# Editing an antibody against a Toprim domain-containing protein

The target is a Toprim domain-containing protein from a Candidatus Woesearchaeota archaeon.

Target sequence: MLAANDLLRLINRLVVEQPLIIVEGKKDEASLKTLGLSNIVTLTKPLYAVVEDAARQAQIVVILTDLDSKGKELYGVLRNGLQRHGIKIDDGLRKFLLRNTPLRQIEGLATFVENLHPSD

Starting antibody Fv, numbered sequentially along each chain: VH: QVQLQESGPGLVKPSETLSVTCTVSGGSVSSKSVWWGWIRQPPGKGLEWIGSIYNKDIPFYNPSLKSRVTISVDTSKNQFSLKLSSVTAADTAVYYCARHRQPGPGEPPPPLRIVFGHWGQGTLVTVSS VL: DIQMTQSPSTLSASVGDSVTITCRASQSISSYLAWYQQKPGKAPKLLIYKASTLQSGVPSRFSGSGSGTEFTLTISSLQPDDFATYYCQQSLTLLLTFGQGTKLEIK

A model of the two together, with the target as the first chain:
Amino acid sequence: MLAANDLLRLINRLVVEQPLIIVEGKKDEASLKTLGLSNIVTLTKPLYAVVEDAARQAQIVVILTDLDSKGKELYGVLRNGLQRHGIKIDDGLRKFLLRNTPLRQIEGLATFVENLHPSD
Amino acid sequence: QVQLQESGPGLVKPSETLSVTCTVSGGSVSSKSVWWGWIRQPPGKGLEWIGSIYNKDIPFYNPSLKSRVTISVDTSKNQFSLKLSSVTAADTAVYYCARHRQPGPGEPPPPLRIVFGHWGQGTLVTVSS
Amino acid sequence: DIQMTQSPSTLSASVGDSVTITCRASQSISSYLAWYQQKPGKAPKLLIYKASTLQSGVPSRFSGSGSGTEFTLTISSLQPDDFATYYCQQSLTLLLTFGQGTKLEIK
Repeated sequence: MLAANDLLRLINRLVVEQPLIIVEGKKDEASLKTLGLSNIVTLTKPLYAVVEDAARQAQIVVILTDLDSKGKELYGVLRNGLQRHGIKIDDGLRKFLLRNTPLRQIEGLATFVENLHPSD
Repeated sequence: QVQLQESGPGLVKPSETLSVTCTVSGGSVSSKSVWWGWIRQPPGKGLEWIGSIYNKDIPFYNPSLKSRVTISVDTSKNQFSLKLSSVTAADTAVYYCARHRQPGPGEPPPPLRIVFGHWGQGTLVTVSS
Repeated sequence: DIQMTQSPSTLSASVGDSVTITCRASQSISSYLAWYQQKPGKAPKLLIYKASTLQSGVPSRFSGSGSGTEFTLTISSLQPDDFATYYCQQSLTLLLTFGQGTKLEIK
């Protein structure tokens, strides 16, 4: 049983910092926007082009591709490309979701948060 | 029943920091899974959300104000407060504190979907030289 | 930001009338819309949340409807106590926004 506090605290930190966030599609972007995140790009270009665009505008990037096998593959490609450009990867939210939740589709994040119960 | 009461300075000079405090009674500012909010209303104008704070230490701010806004909780006094820095005449308003709606029986308290069911009576703060 | 636009800005009506106030969102907010009533010199009072659910203690002559981007507040059989200003608020995102208000005046 997961407390909403830990997840909301991670989200709040990202809302304060507004780092560039890479997601797979528009539904993922919409989910993150309900949580107050606004600096979001989708994978509408080849991955190398997404990496090059991100490297021109950011020093820290959050990668929130889905947490299934396909999304992990995309994560690896994006992370390696970004790191070659000297970009730091903020994995805090991704690691928390993988370790502490059954959530695997980023488009479901806002609904997942909505359905959390406070712990006693 | 939870009651909210704002107290503020009445008058603040331009460029200074506006500070308003909300005193909570009939409940705890430290209640788990509760959103506390600040909303303002310039005279003759509409409502503007300033920010909300969850569980005493997780604030979210209106992006148009966020570099100037701080919301904090004082658990020992059962209060939460608003500070707004570098004020101008545009910050003249009635300042309201509020609490998210109390969930009904069998309804889980939402950590999202903030709706304010309980409001203080408001306090006018005027920014003038 | 999700912008909320209310119409009309001012509405005149008589006791016993039925009126409808509209709120439009700049993007879909599903059903996450609240309505507040505010009388001069008083704090807002929550009337409706989730587009159509009446807050406890609110008379049944108030009703809300809509989803997506278009929402309405309907007040049937207006009473003298209903002459006030009405605000919508989206609650989809953690970064909340209000409509600019609709003033309901006695004719």

All structures and effects on binding here are computed predictions, not measurements.

## The third loops of VH and VL

The first design carries VH His100Gln in CDR-H3, where the histidine has no steady contact with the target. Predicted binding is improved. Glutamine makes no steady contact either, but VH Pro108 moves from target His117 to Pro118, so the effect may come indirectly through loop shape. This design becomes the parent, the basis for further edits and comparisons.

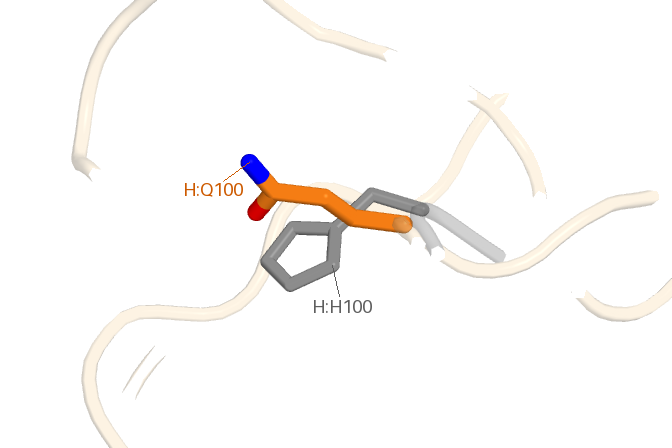
VH His100Gln, with the old side chain gray and the new one orange; target residues, blue in other close-ups, are too distant to be drawn. Here and below, any dashes link polar atoms that lie close in one sampled model; some don't hold up in repeat predictions, and the text doesn't count them.

VL Leu94Tyr replaces a CDR-L3 leucine that rests against target Leu35 and shares a backbone-to-backbone hydrogen bond with target Thr34. The design comes out far behind in the prediction. It cannot be placed on the target with confidence, perhaps because the ring is too bulky where the two backbones meet.

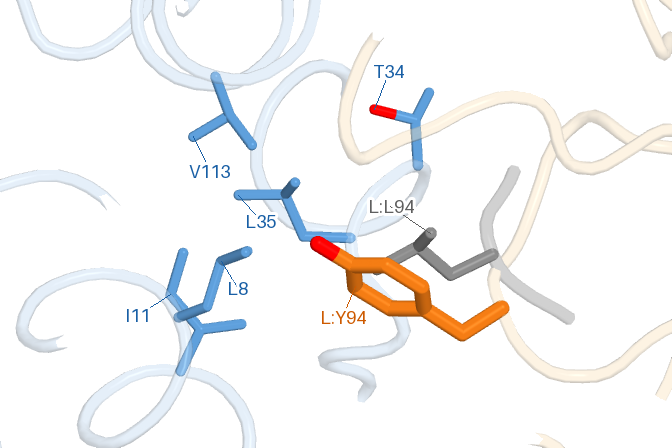
VL Leu94Tyr, with target Leu8, Ile11, Thr34, Leu35 and Val113.

In CDR-H3, VH Pro111Arg changes a proline touching target Ala4, Val113 and Glu114. The modelled interface deteriorates. Arginine instead reaches target Leu116 and His117, hydrogen bonding to the Leu116 backbone, while VH Asn55 and Pro108 lose contacts. The compact, rigid proline probably suits this helical surface better than a long, charged side chain.

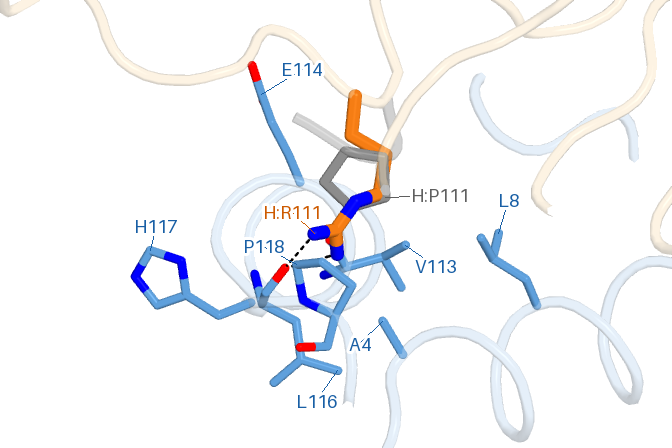
VH Pro111Arg, with target residues including Ala4, Val113, Glu114, Leu116 and His117.

## Around target Asn12 and Thr34

VH Phe60Tyr adds a hydroxyl to a CDR-H2 ring lying against target Asn12 and Val15. Predicted binding is essentially unchanged, and the parent stays. Tyrosine keeps both contacts and hydrogen bonds to the target Leu35 backbone, while VH Asn55 loses its bond to target Asn5. The new bond may only repay the cost of taking the hydroxyl out of water.

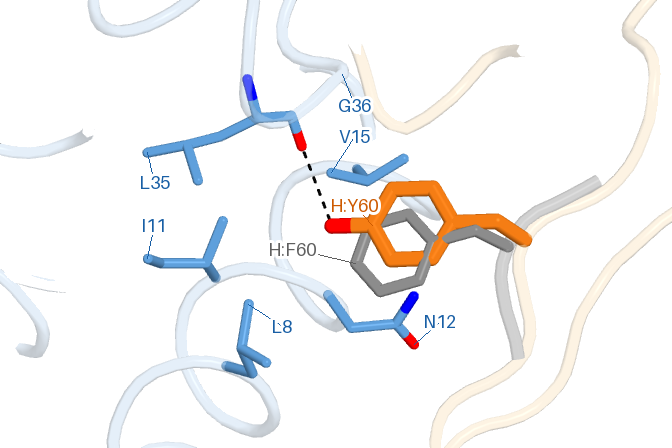
VH Phe60Tyr, with target residues including Asn12, Val15 and Leu35.

VH Pro59Thr/Pro111Ile replaces two prolines, the first hydrogen bonded through its backbone to target Asn12, the second touching target Ala4, Val113 and Glu114. This design is expected to be a weaker binder. Threonine preserves the bond, isoleucine shifts to target Leu8, Leu116 and Pro118, and VL Leu94 loses target Leu35. Looser loops could be responsible, but the two edits cannot be separated.

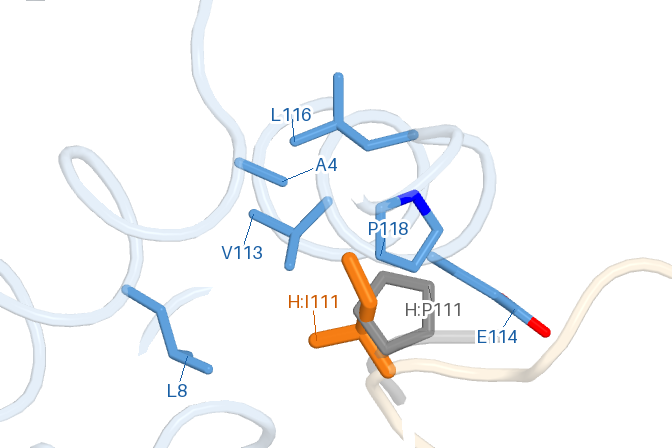
VH Pro111Ile, with target Ala4, Leu8, Val113, Glu114, Leu116 and Pro118.

VL Thr93Ile alters a CDR-L3 residue that leans on target Thr34. Predicted binding is greatly reduced. Isoleucine keeps that contact, but neighbouring VL Leu94 loses both its backbone bond to target Thr34 and its contact with Leu35. The larger, nonpolar side chain seems to unseat the loop.

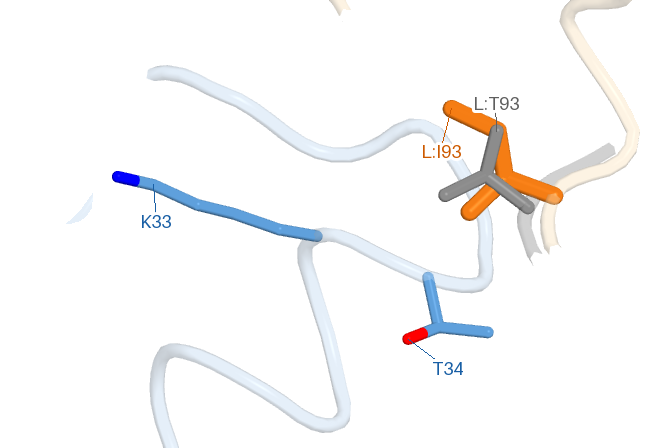
VL Thr93Ile, with target Lys33 and Thr34.

VL Thr93Ser/Leu94Val shortens two side chains that meet target Thr34 and Leu35, respectively. The design comes out ahead in the prediction and becomes the parent. Both contacts and the backbone bond survive, while VH Pro109 replaces VH Pro108 against target Pro118. Smaller residues may let CDR-L3 settle more comfortably, though neither edit can be credited alone.

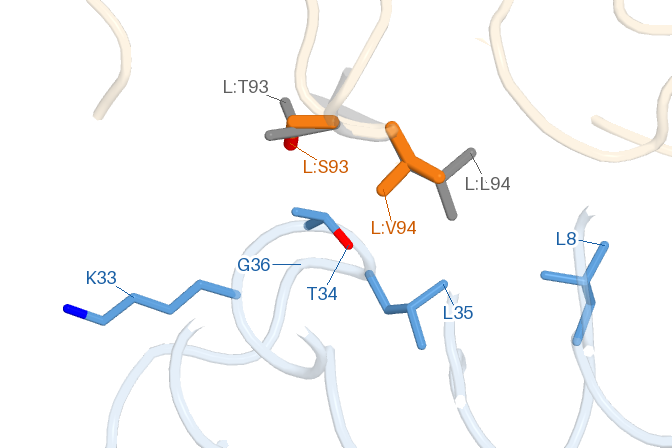
VL Thr93Ser/Leu94Val, with target Leu8, Lys33, Thr34, Leu35 and Gly36.

## The target's N-terminal helix

VH Asp57Tyr removes the CDR-H2 carboxylate that forms a salt bridge with target Arg9. Predicted binding is reduced. The antibody adopts a different pose, with tyrosine against target Pro118, suggesting that the charge pair helps orient it on the helix.

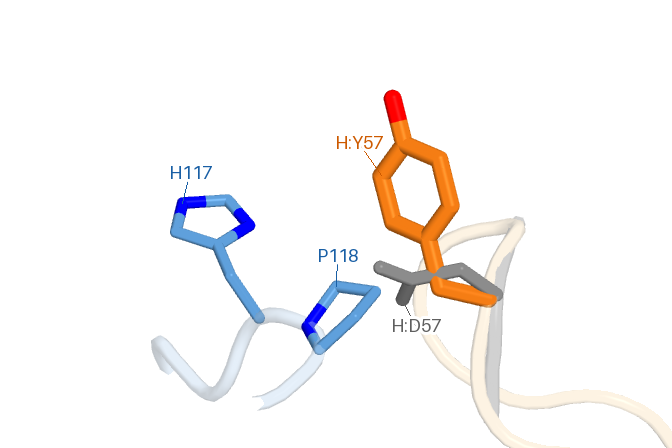
VH Asp57Tyr, with the parent laid onto the new pose, beside target His117 and Pro118.

In CDR-H1, VH Trp35Asp replaces a tryptophan that only grazes target Leu8. The modelled interface deteriorates sharply. Aspartate finds no steady partner. Although VH Asn55 regains its bond to target Asn5, VH Lys32, Ser33 and Phe60 lose contacts with target Asp120, Ser119 and Asn12, respectively. The large ring probably supports the surrounding loops, which a small, charged group cannot do.

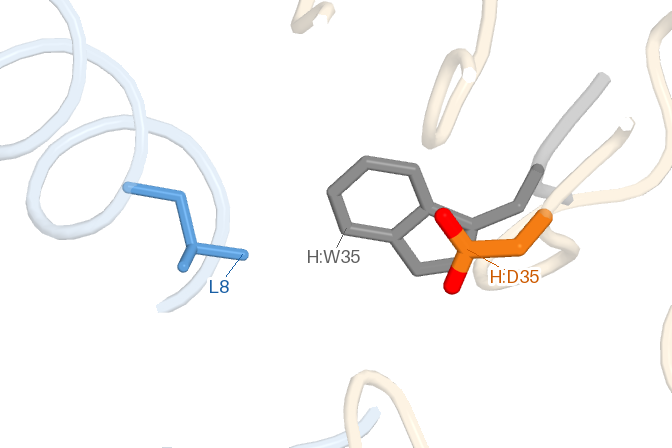
VH Trp35Asp, with target Leu8.

VH Asn55Gly removes a CDR-H2 side chain that, in this parent, just brushes target Asn5, Arg9 and Ser119. The design is expected to be a stronger binder and becomes the parent. Glycine has no steady contact, and VH Pro108 takes over from VH Pro109 at target Pro118. These contacts do not explain the gain; glycine's backbone freedom may relax the loop.

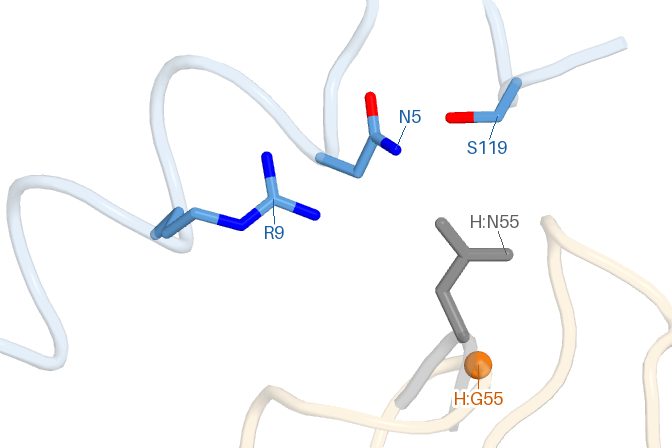
VH Asn55Gly, with target Asn5, Arg9 and Ser119.

## Around target Lys33 and Glu114

VL Ser93Lys changes the serine beside target Thr34. The design falls far behind in the prediction. Lysine touches target Lys33 as well as Thr34, and VH Lys32 loses target Asp120. Like charges may repel here, but since isoleucine also fares badly, size is a likely common problem.

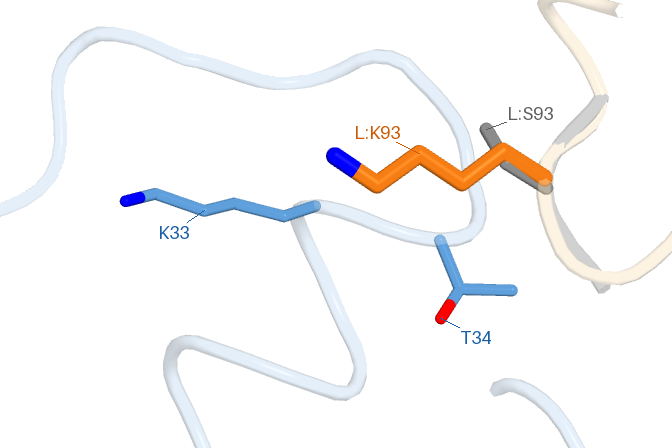
VL Ser93Lys, with target Lys33 and Thr34.

VH Phe60Val/Arg113His replaces both the ring against target Asn12 and Val15 and the CDR-H3 arginine salt-bridged to target Glu114. Predicted binding is much reduced. Valine reaches only Asn12, and histidine trades the salt bridge for hydrogen bonds to target Glu114 and the Thr34 backbone. The pose shifts, and VH Asp57 loses its bridge to target Arg9. Lost nonpolar surface and lost charge may both contribute.

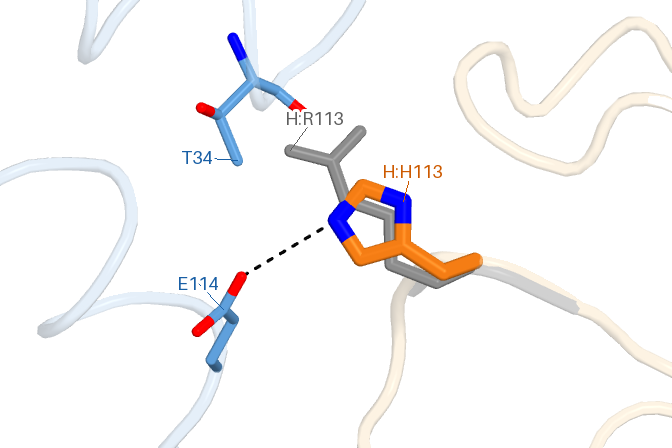
VH Arg113His, with the parent laid onto the new pose, beside target Thr34 and Glu114.

## CDR-H2 along the helix

VH Pro59Met changes only the proline whose backbone bonds to target Asn12. The modelled interface deteriorates. The bond remains, but VH Phe60 loses target Asn12 and VH Lys32 loses target Asp120. Proline probably holds its neighbour in position, consistent with the earlier design containing threonine here.

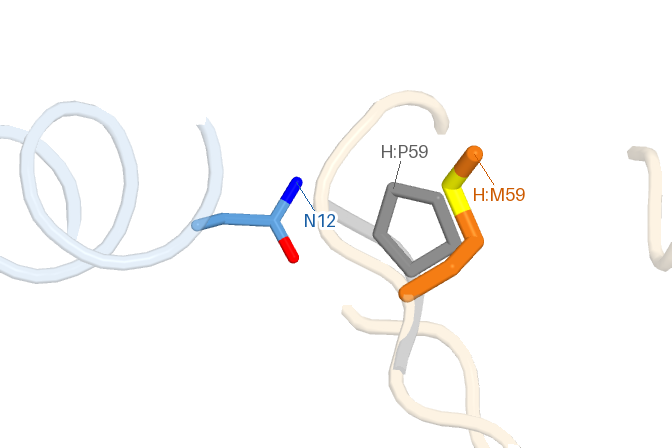
VH Pro59Met, with target Asn12.

VH Asp57Glu/Ile58Phe enlarges the acid paired with target Arg9 and the isoleucine nestled among target Asn5, Leu8, Arg9 and Asn12. This is expected to be a much weaker binder. Both new residues keep the same partners, and only the VH Lys32 contact with target Asp120 disappears, so the contacts explain little. Extra bulk at either position may strain the fit.

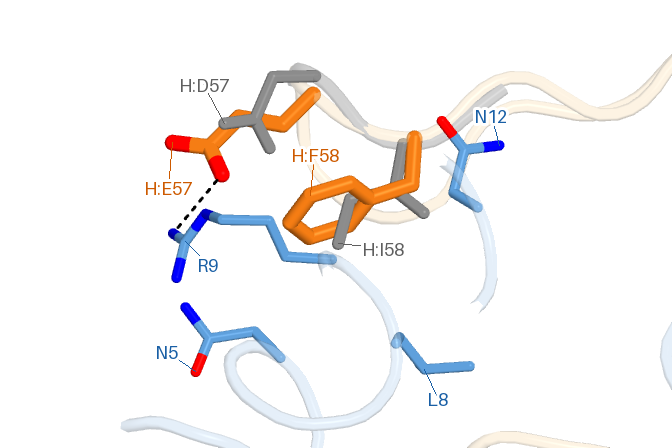
VH Asp57Glu/Ile58Phe, with target Asn5, Leu8, Arg9 and Asn12.

## The whole interface

The best design combines VH Asn55Gly/His100Gln with VL Thr93Ser/Leu94Val. It comes out far ahead of the start in the prediction, with a confidently modelled interface.

Its sequence: VH: QVQLQESGPGLVKPSETLSVTCTVSGGSVSSKSVWWGWIRQPPGKGLEWIGSIYGKDIPFYNPSLKSRVTISVDTSKNQFSLKLSSVTAADTAVYYCARQRQPGPGEPPPPLRIVFGHWGQGTLVTVSS VL: DIQMTQSPSTLSASVGDSVTITCRASQSISSYLAWYQQKPGKAPKLLIYKASTLQSGVPSRFSGSGSGTEFTLTISSLQPDDFATYYCQQSLSVLLTFGQGTKLEIK

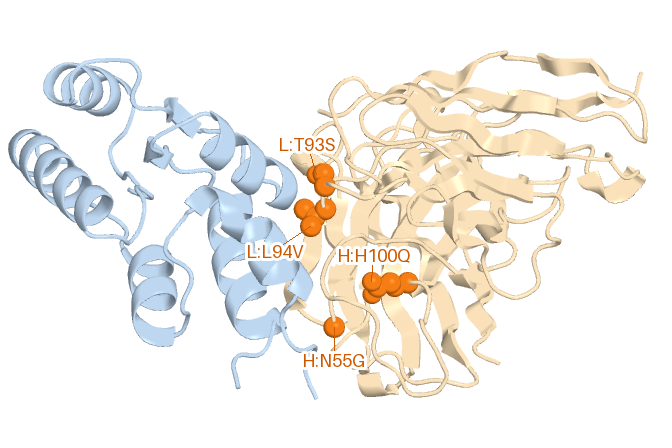
The final complex, with the target pale blue, the antibody pale orange and side chains that differ from the start as orange spheres.

The predictions favor keeping two charge pairs, VH Asp57 with target Arg9 and VH Arg113 with target Glu114, which also hydrogen bonds to VL Tyr32. Along the N-terminal helix, they favor isoleucine at VH 58, proline at VH 59 and an aromatic ring at VH 60. VH Pro111 supplies a compact nonpolar contact, and VH Tyr54 and Leu112, both untested, add further packing. At target Thr34 and Leu35, the preference is for a small polar residue at VL 93 and a modest aliphatic one at VL 94, preserving the backbone bond.

The predictions discourage extra bulk at these VL positions, replacing VH Pro59 or Pro111, and exchanging VH Trp35 for a small charged residue. They favor glycine at VH 55 and glutamine at VH 100, so residues with little direct contact deserve attention too.